Q: The target is an outer membrane lipoprotein BamD-like domain-containing protein from unclassified Elusimicrobiota.

Target sequence: MRNFFLALALFIGAMVWLRDWAATGKMDNFIAAREDPDATPAVLDLLARMHDTFGEDELAVHYAKWLIRDYPGWKGEDRTRYRLGLKYEGMGRRDLAKEQFDVLKDSFTHTNYGKLGRIKSDSYRY

Starting nanobody sequence: EVQLVESGGGLVQAGGSLRLSCAASGFTLSDYYNYWYRQAPGKEREWVAAIYLNGKTTYADSVKGRFTISRDNSKNTVYLQMNSLKPEDTAVYYCNVKGIGRGDDATEYWGQGTQVTVSS

Predicted structure:
């Protein structure tokens, strides 16, 4: 029991530390200094998803945009764009959401997220 | 003073090949991420290929296996070798470079573009 609570406390402390590091820009500097096109997109995707889960909308958007800007063609690009579009919708930014869904409709025509993006893009026309 | 100048575009028959060049001046190309984009009439600009600082290359699915991006650092030039061209490849092709890290503060350069027309 004591070792479980100590492990949980260390995990919570690490999560708080990581979130603070992201919020202060230190995470961005660390990632940029260690750029690796094989690994960095996955790290940015993870950070975007974590911040989205914890309701930190601006940070979630920040990491998603960074991923899309620098790593076009990454295998998770369609998913990242779709989640970003939904995030913009939730923030009341329909113009930015439509932009993402239009790219999905035009450039990812055969993927599941491309099809979902097309449905969203078409709903904006009406 | 900073320039990206694309060349090598033109008219080519379907199945043909074309090599685009993008010569950089005023900065060192290998310090940046290097990309090719294209834009067909009435469509949004589309990413085609990237070459990263470590030399890794990535390609859009629509061109994978047909196009090859490469860089010659001694000439400060990036290339796009386009083989097995299709009418769907008809577009203006743009060279693009992007600064790495947050400290580069929206550093991004675009060339003027070069027209590629593929006839059937």
């Amino acid at each position: 029991m004591r070792n479980f609570f100590l492990a949980l406390a260390l995990f919570i402390g690490a999560m708080v530390w990581l979130r603070d590091w992201a919020a202060t820009g230190k995470m961005d500097n660390f990632i940029a200094a260690r750029e690796d096109p094989d690994a960095t997109p996955a790290v940015l995707d993870l950070l975007a998803r974590m911040h989205d889960t914890f309701g930190e909308d601006e940070l979630a958007v920040h990491y998603a945009k960074w991923l899309i800007r620098d790593y076009p063609g990454w295998k998770g690009e369609d998913r990242t764009r779709y989640r970003l579009g939904l995030k913009y919708e939730g923030m009341g930014r329909r113009d930015l959401a439509k932009e993402q869904f239009d790219v999905l409709k035009d450039s990812f025509t055969h993927t599941n997220y491309g099809k979902l993006g097309r449905i969203k893009s078409d709903s904006y026309r009406y | 003073e900073v320039q990206l100048v694309e060349s090598g575009g033109g008219l080519v028959q379907a199945g043909g090949s074309l090599r685009l060049s993008c010569a950089a001046s005023g900065f060192t190309l290998s310090d940046y991420y290097n990309y090719w984009y294209r834009q067909a009439p009435g469509k949004e600009r589309e990413w085609v290929a990237a070459i990263y600082l470590n030399g890794k290359t990535t390609y859009a699915d629509s061109v994978k296996g047909r196009f090859t991006i490469s860089r010659d650092n001694s000439k400060n030039t990036v290339y796009l070798q386009m083989n097995s061209l299709k009418p769907e490849d008809t577009a203006v092709y743009y060279c693009n470079v992007k600064g790495i890290g947050r400290g580069d503060d929206a550093t991004e350069y675009w060339g003027q573009g070069t027209q590629v027309t593929v006839s059937s």

A: All structures and effects here come from comparing computed predictions, not from measurements.

Q: Numbering each chain sequentially, the first change is Y35G in the binder's CDR1. The tyrosine rests against target D70 and P72 and hydrogen-bonds to the D70 backbone. What happens?

A: The result is a predicted loss. G35 makes no lasting contact, and binder Y33 also loses its hold on target E35 and D70. The ring probably both fills space and supports its neighbour. The starting design remains the incumbent, the best so far.

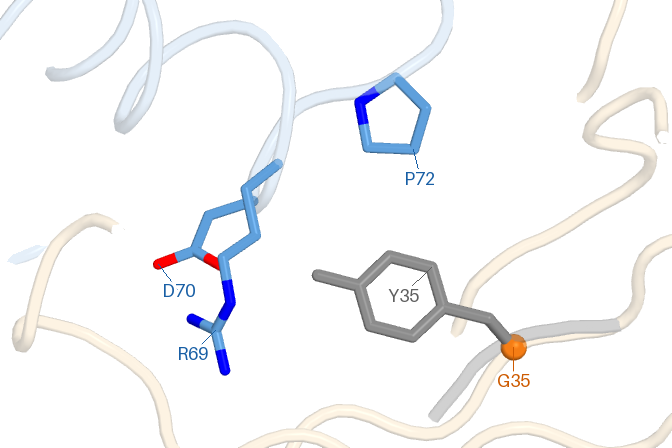
Y35G is shown with the old side chain in gray, the new residue in orange, and target R69, D70 and P72 in blue. Each close-up shows one of several predicted models, with close polar atoms joined by dashes; only those that persist from model to model count as bonds in the text.

Q: Also in CDR1, D31 has no stable contact with the target. What does D31S do?

A: The prediction is essentially unchanged. Serine finds no partner either, which suggests that this position lies outside the interface. D31 stays.

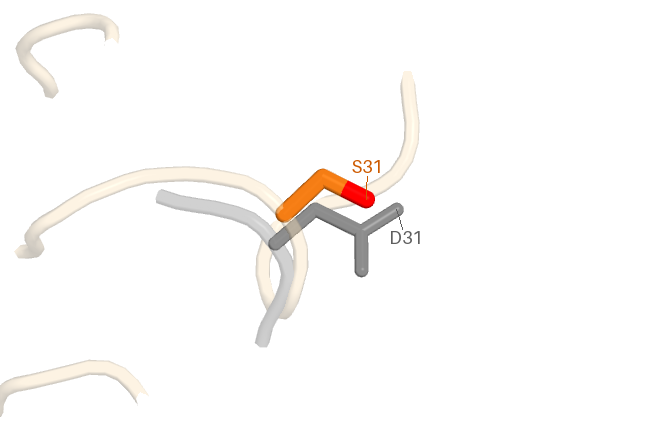
D31S is shown with no target residue near enough to draw.

Q: In CDR3, G99 only grazes target R69. How does G99Y fare?

A: It comes out level with the incumbent and is not kept. Y99 hydrogen-bonds to R69 through its own backbone, so the added ring seems to contribute little.

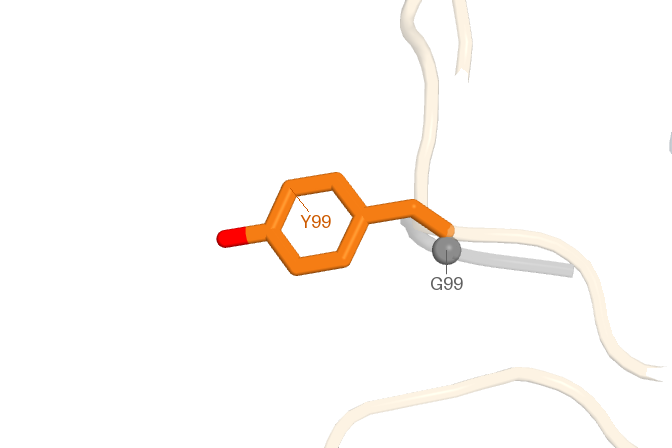
G99Y appears with no target residue within drawing range.

Q: Next door, binder K98 lies against target R69 and hydrogen-bonds to its backbone. What about K98V?

A: That brings a large predicted loss. The variant cannot be placed reliably on the target, so its contacts are unknown. A short, branched valine plausibly lacks the reach and polar tip that suit this helix end.

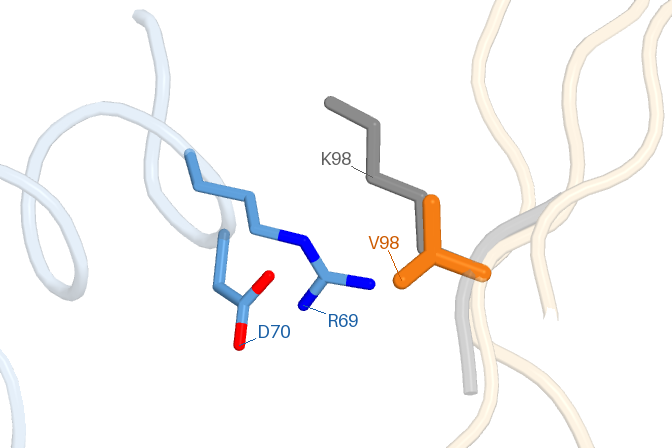
K98V is overlaid on the incumbent's pose beside target R69 and D70.

Q: And K98M, replacing the same lysine at target R69 with a long, neutral side chain?

A: Again the predicted loss is large, with no dependable binding arrangement. Length alone appears insufficient. The positive charge may matter, since backbone carbonyls and the target's acidic D70 are nearby. K98 stays.

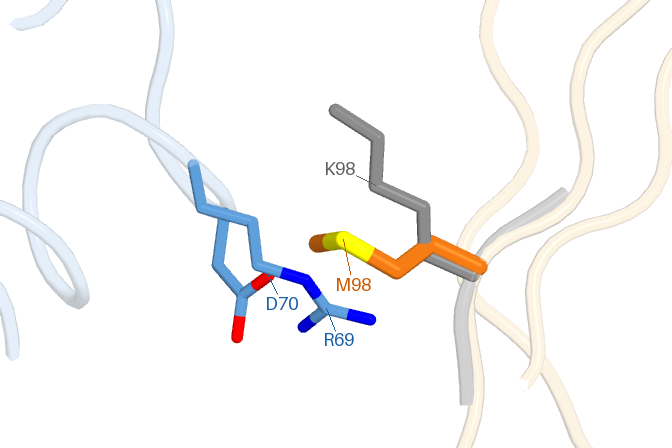
K98M is superimposed on the incumbent's pose with target R69 and D70.

Q: Back at binder Y35, whose ring meets target D70 and P72, what does Y35D give?

A: A large predicted loss, and the complex becomes too uncertain to read. Aspartate removes the ring, as glycine does, and also puts a negative charge near D70. Repulsion could explain why it costs more.

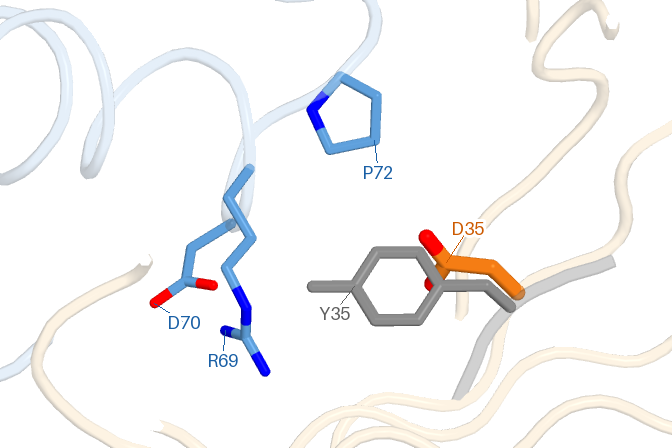
Y35D is shown with target R69, D70 and P72.

Q: In CDR2, K56 touches target P37 and D38 and forms a salt bridge with D38. What comes of K56R?

A: Neither gain nor loss is predicted. Arginine retains the salt bridge and the P37 contact, while the backbone of binder G101 adds a hydrogen bond to target W66. Either positive side chain seems to suit this acidic loop, and the incumbent keeps lysine.

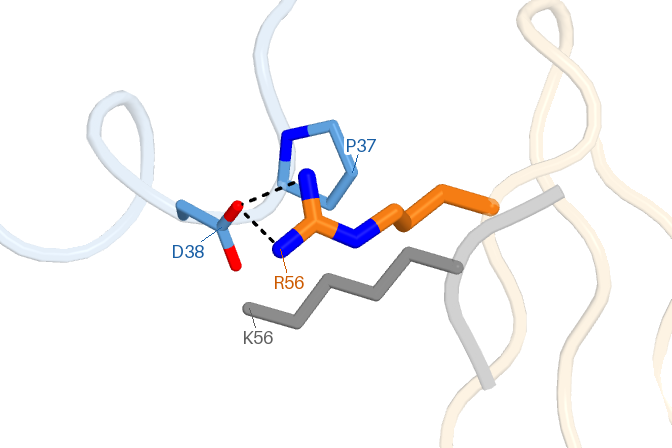
K56R is shown beside target P37 and D38.

Q: R102 in CDR3 hydrogen-bonds to target N29. How does R102P compare?

A: It gives a predicted gain and becomes the incumbent. Proline trades that hydrogen bond for packing against H62 and W66 on a target helix. Its compact ring likely suits those aromatic side chains, and it may also stiffen the binder's loop.

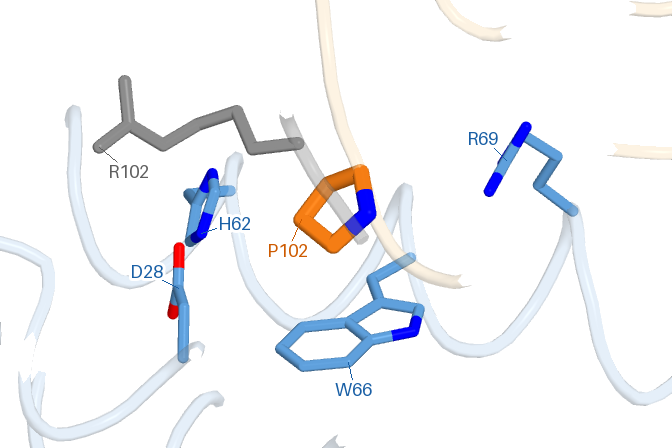
R102P is shown with the old binder laid onto the new pose, near target D28, H62, W66 and R69.

Q: With P102 in place, Y52 in CDR2 contacts target E35, P37 and Y71 and hydrogen-bonds to the D70 backbone. What follows from Y52K?

A: This variant suffers a large predicted loss and has no trustworthy placement. Tyrosine spans two stretches of the target, and a flexible lysine probably cannot replace its broad ring, even with acidic residues close by.

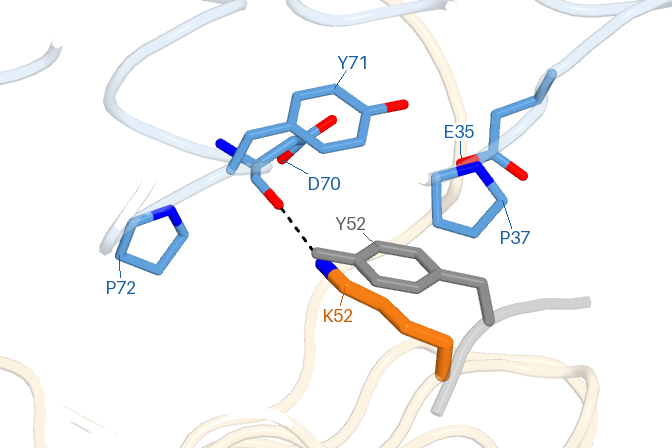
Y52K is shown among target E35, P37, D70, Y71 and P72.

Q: K56E reverses the charge of the binder lysine that touches target P37 and pairs with D38. What is the effect?

A: A loss is predicted. E56 still meets P37 but sits close to the target's negative D36 and D38, so repulsion likely replaces attraction. Binder P102 picks up a contact with target D28, which does not make up the difference.

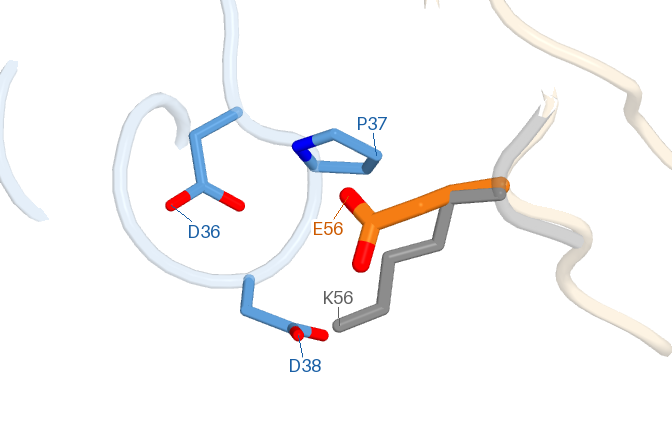
K56E is shown next to target D36, P37 and D38.

Q: What about Y52V, at the binder tyrosine that spans target E35, P37, D70 and Y71?

A: The predicted loss is large, leaving no reliable structure to inspect. Valine is hydrophobic, but it is short and its side chain cannot hydrogen-bond. Together with Y52K, this points to a need for tyrosine's ring, its hydroxyl or both.

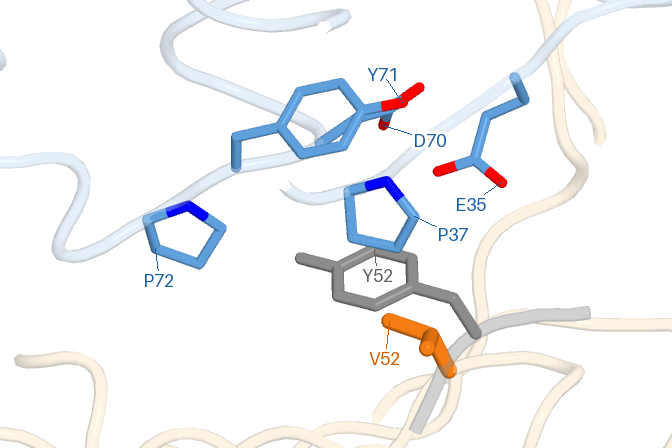
Y52V is shown with target E35, P37, D70, Y71 and P72.

Q: I100 in CDR3 sits against target A32. How does I100W do?

A: It registers a predicted loss, so isoleucine stays. Tryptophan still touches A32, binder Y33 gains a hydrogen bond to target E35, and binder P102 reaches target D28. These contacts do not explain the loss, though the larger ring may be awkward to accommodate.

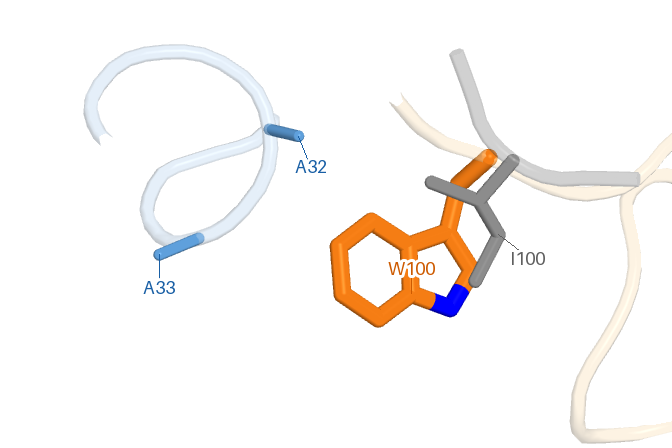
I100W is shown beside target A32 and A33.

Q: Y33 in CDR1 lies against target E35 and D70. What does Y33K do?

A: A predicted gain makes this variant the incumbent. Lysine keeps both contacts and forms a salt bridge with each residue, so matching their charge is the likely benefit. Elsewhere, binder K56 now touches target D36 and binder P102 touches target D28. Binder K98 loses its hydrogen bond to the target's R69 backbone, suggesting that this bond alone is not why K98 matters.

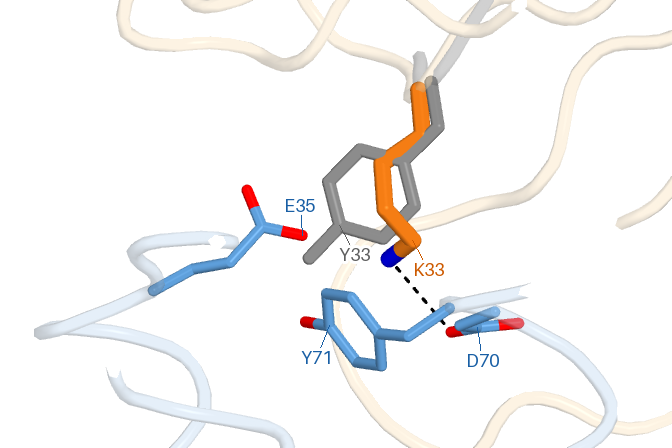
Y33K is shown with target E35, D70 and Y71.

Q: On the design carrying K33 and P102, T58 in CDR2 just brushes target P37. And T58V?

A: The prediction holds steady, and threonine is retained. Valine makes the same marginal contact, so exchanging a hydroxyl for a methyl group seems to matter little at this edge.

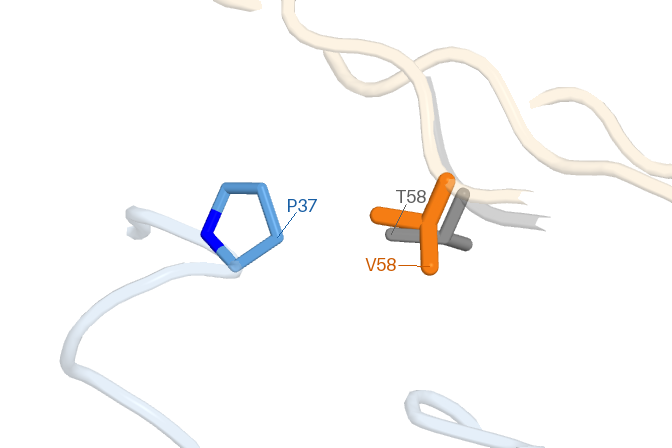
T58V is shown near target P37.

Q: Y35F removes the hydroxyl with which binder Y35 bonds to the backbone of target D70. How does that turn out?

A: No appreciable change is predicted, and Y35 stays. Phenylalanine lacks the hydrogen bond but still rests on target D70 and P72. Set beside the glycine and aspartate variants, this implies that the ring does most of the work.

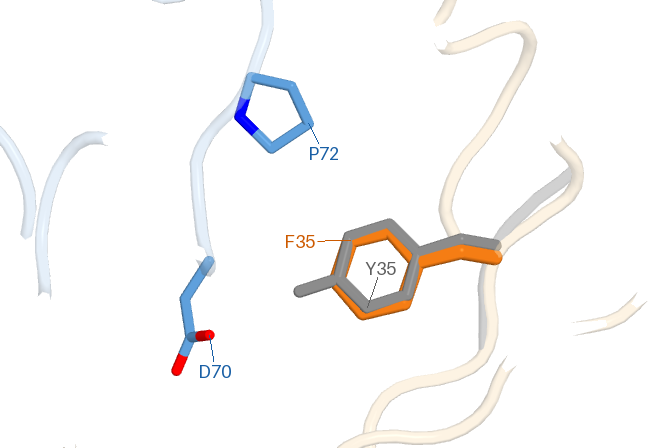
Y35F is shown against target D70 and P72.

Q: Binder K56 now lies along target D36, P37 and D38, with salt bridges to both aspartates. What happens with K56Y?

A: It produces a predicted loss. Tyrosine keeps only the P37 contact. With arginine level and both glutamate and tyrosine behind, positive charge looks like the requirement here.

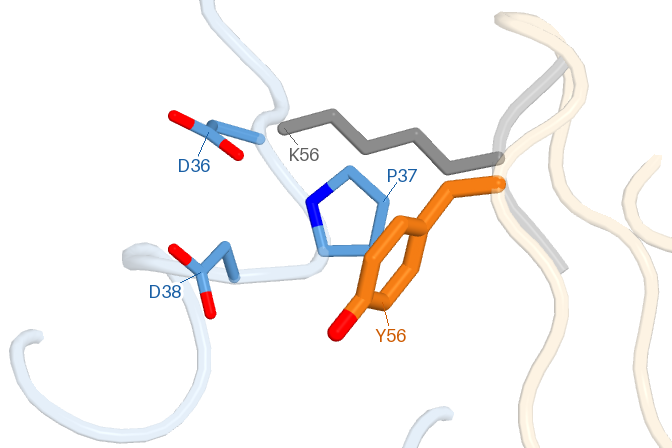
K56Y is shown alongside target D36, P37 and D38.

Q: The backbone of G103 in CDR3 hydrogen-bonds to target R69. What does G103Q bring?

A: It roughly ties with the incumbent and is not adopted. Glutamine only skims R69 and the hydrogen bond is gone, so that bond probably adds little.

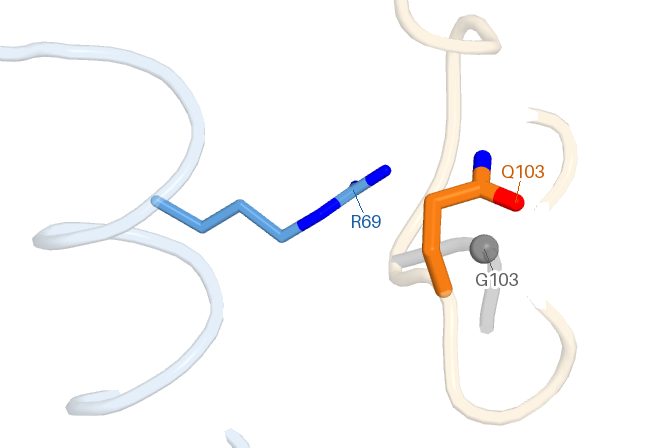
G103Q is shown with target R69.

Q: In this incumbent, binder I100 makes only slight contact with target A32. How does I100L compare?

A: The predicted effect is neutral, and I100 remains. Leucine lightly touches target A32, W66 and D70, while binder G103 loses its backbone hydrogen bond to target R69. A similarly sized aliphatic side chain seems tolerated where tryptophan is less welcome.

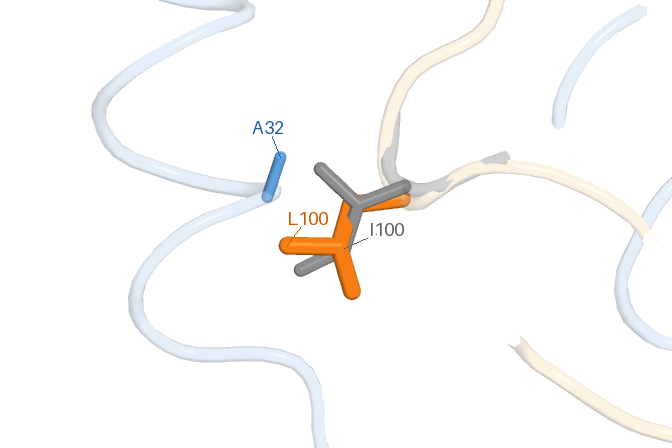
I100L is shown beside target A32.

Q: Which design is best overall?

A: The one carrying R102P and Y33K, which shows a large predicted gain over the start and a confidently modelled interface.

Final sequence: EVQLVESGGGLVQAGGSLRLSCAASGFTLSDYKNYWYRQAPGKEREWVAAIYLNGKTTYADSVKGRFTISRDNSKNTVYLQMNSLKPEDTAVYYCNVKGIGPGDDATEYWGQGTQVTVSS

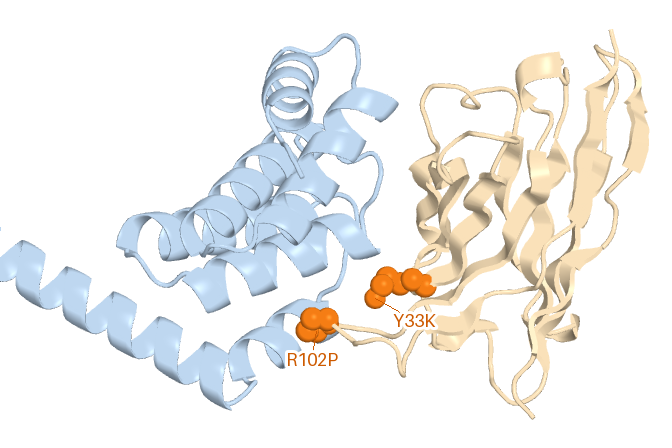
The whole final complex is shown with the target in pale blue, the binder in pale orange, and the Y33K and R102P side chains as orange spheres.

Q: What does this target want from a binder?

A: The predictions favor positive side chains facing its acidic residues: lysine at binder position 33 between target E35 and D70, and lysine or arginine at binder position 56 by the target's D36 to D38 loop. They also favor keeping binder K98 against target R69, where neither valine nor methionine substitutes.

Rings supply much of the modelled packing. Binder position 35 takes tyrosine or phenylalanine against target D70 and P72, and binder Y52 spans target E35, P37 and Y71 while bonding to the D70 backbone. Binder P102 fits against target D28, H62 and W66. The binder's framework W47 covers target P72 and G73, though no variant tests it.

Binder positions 31, 58, 99 and 103 are indifferent to the changes tried. The predictions argue against removing the rings at binder 35 or 52, placing acids at 35 or 56, giving up the positive charge at 56 or 98, and putting bulky tryptophan at 100.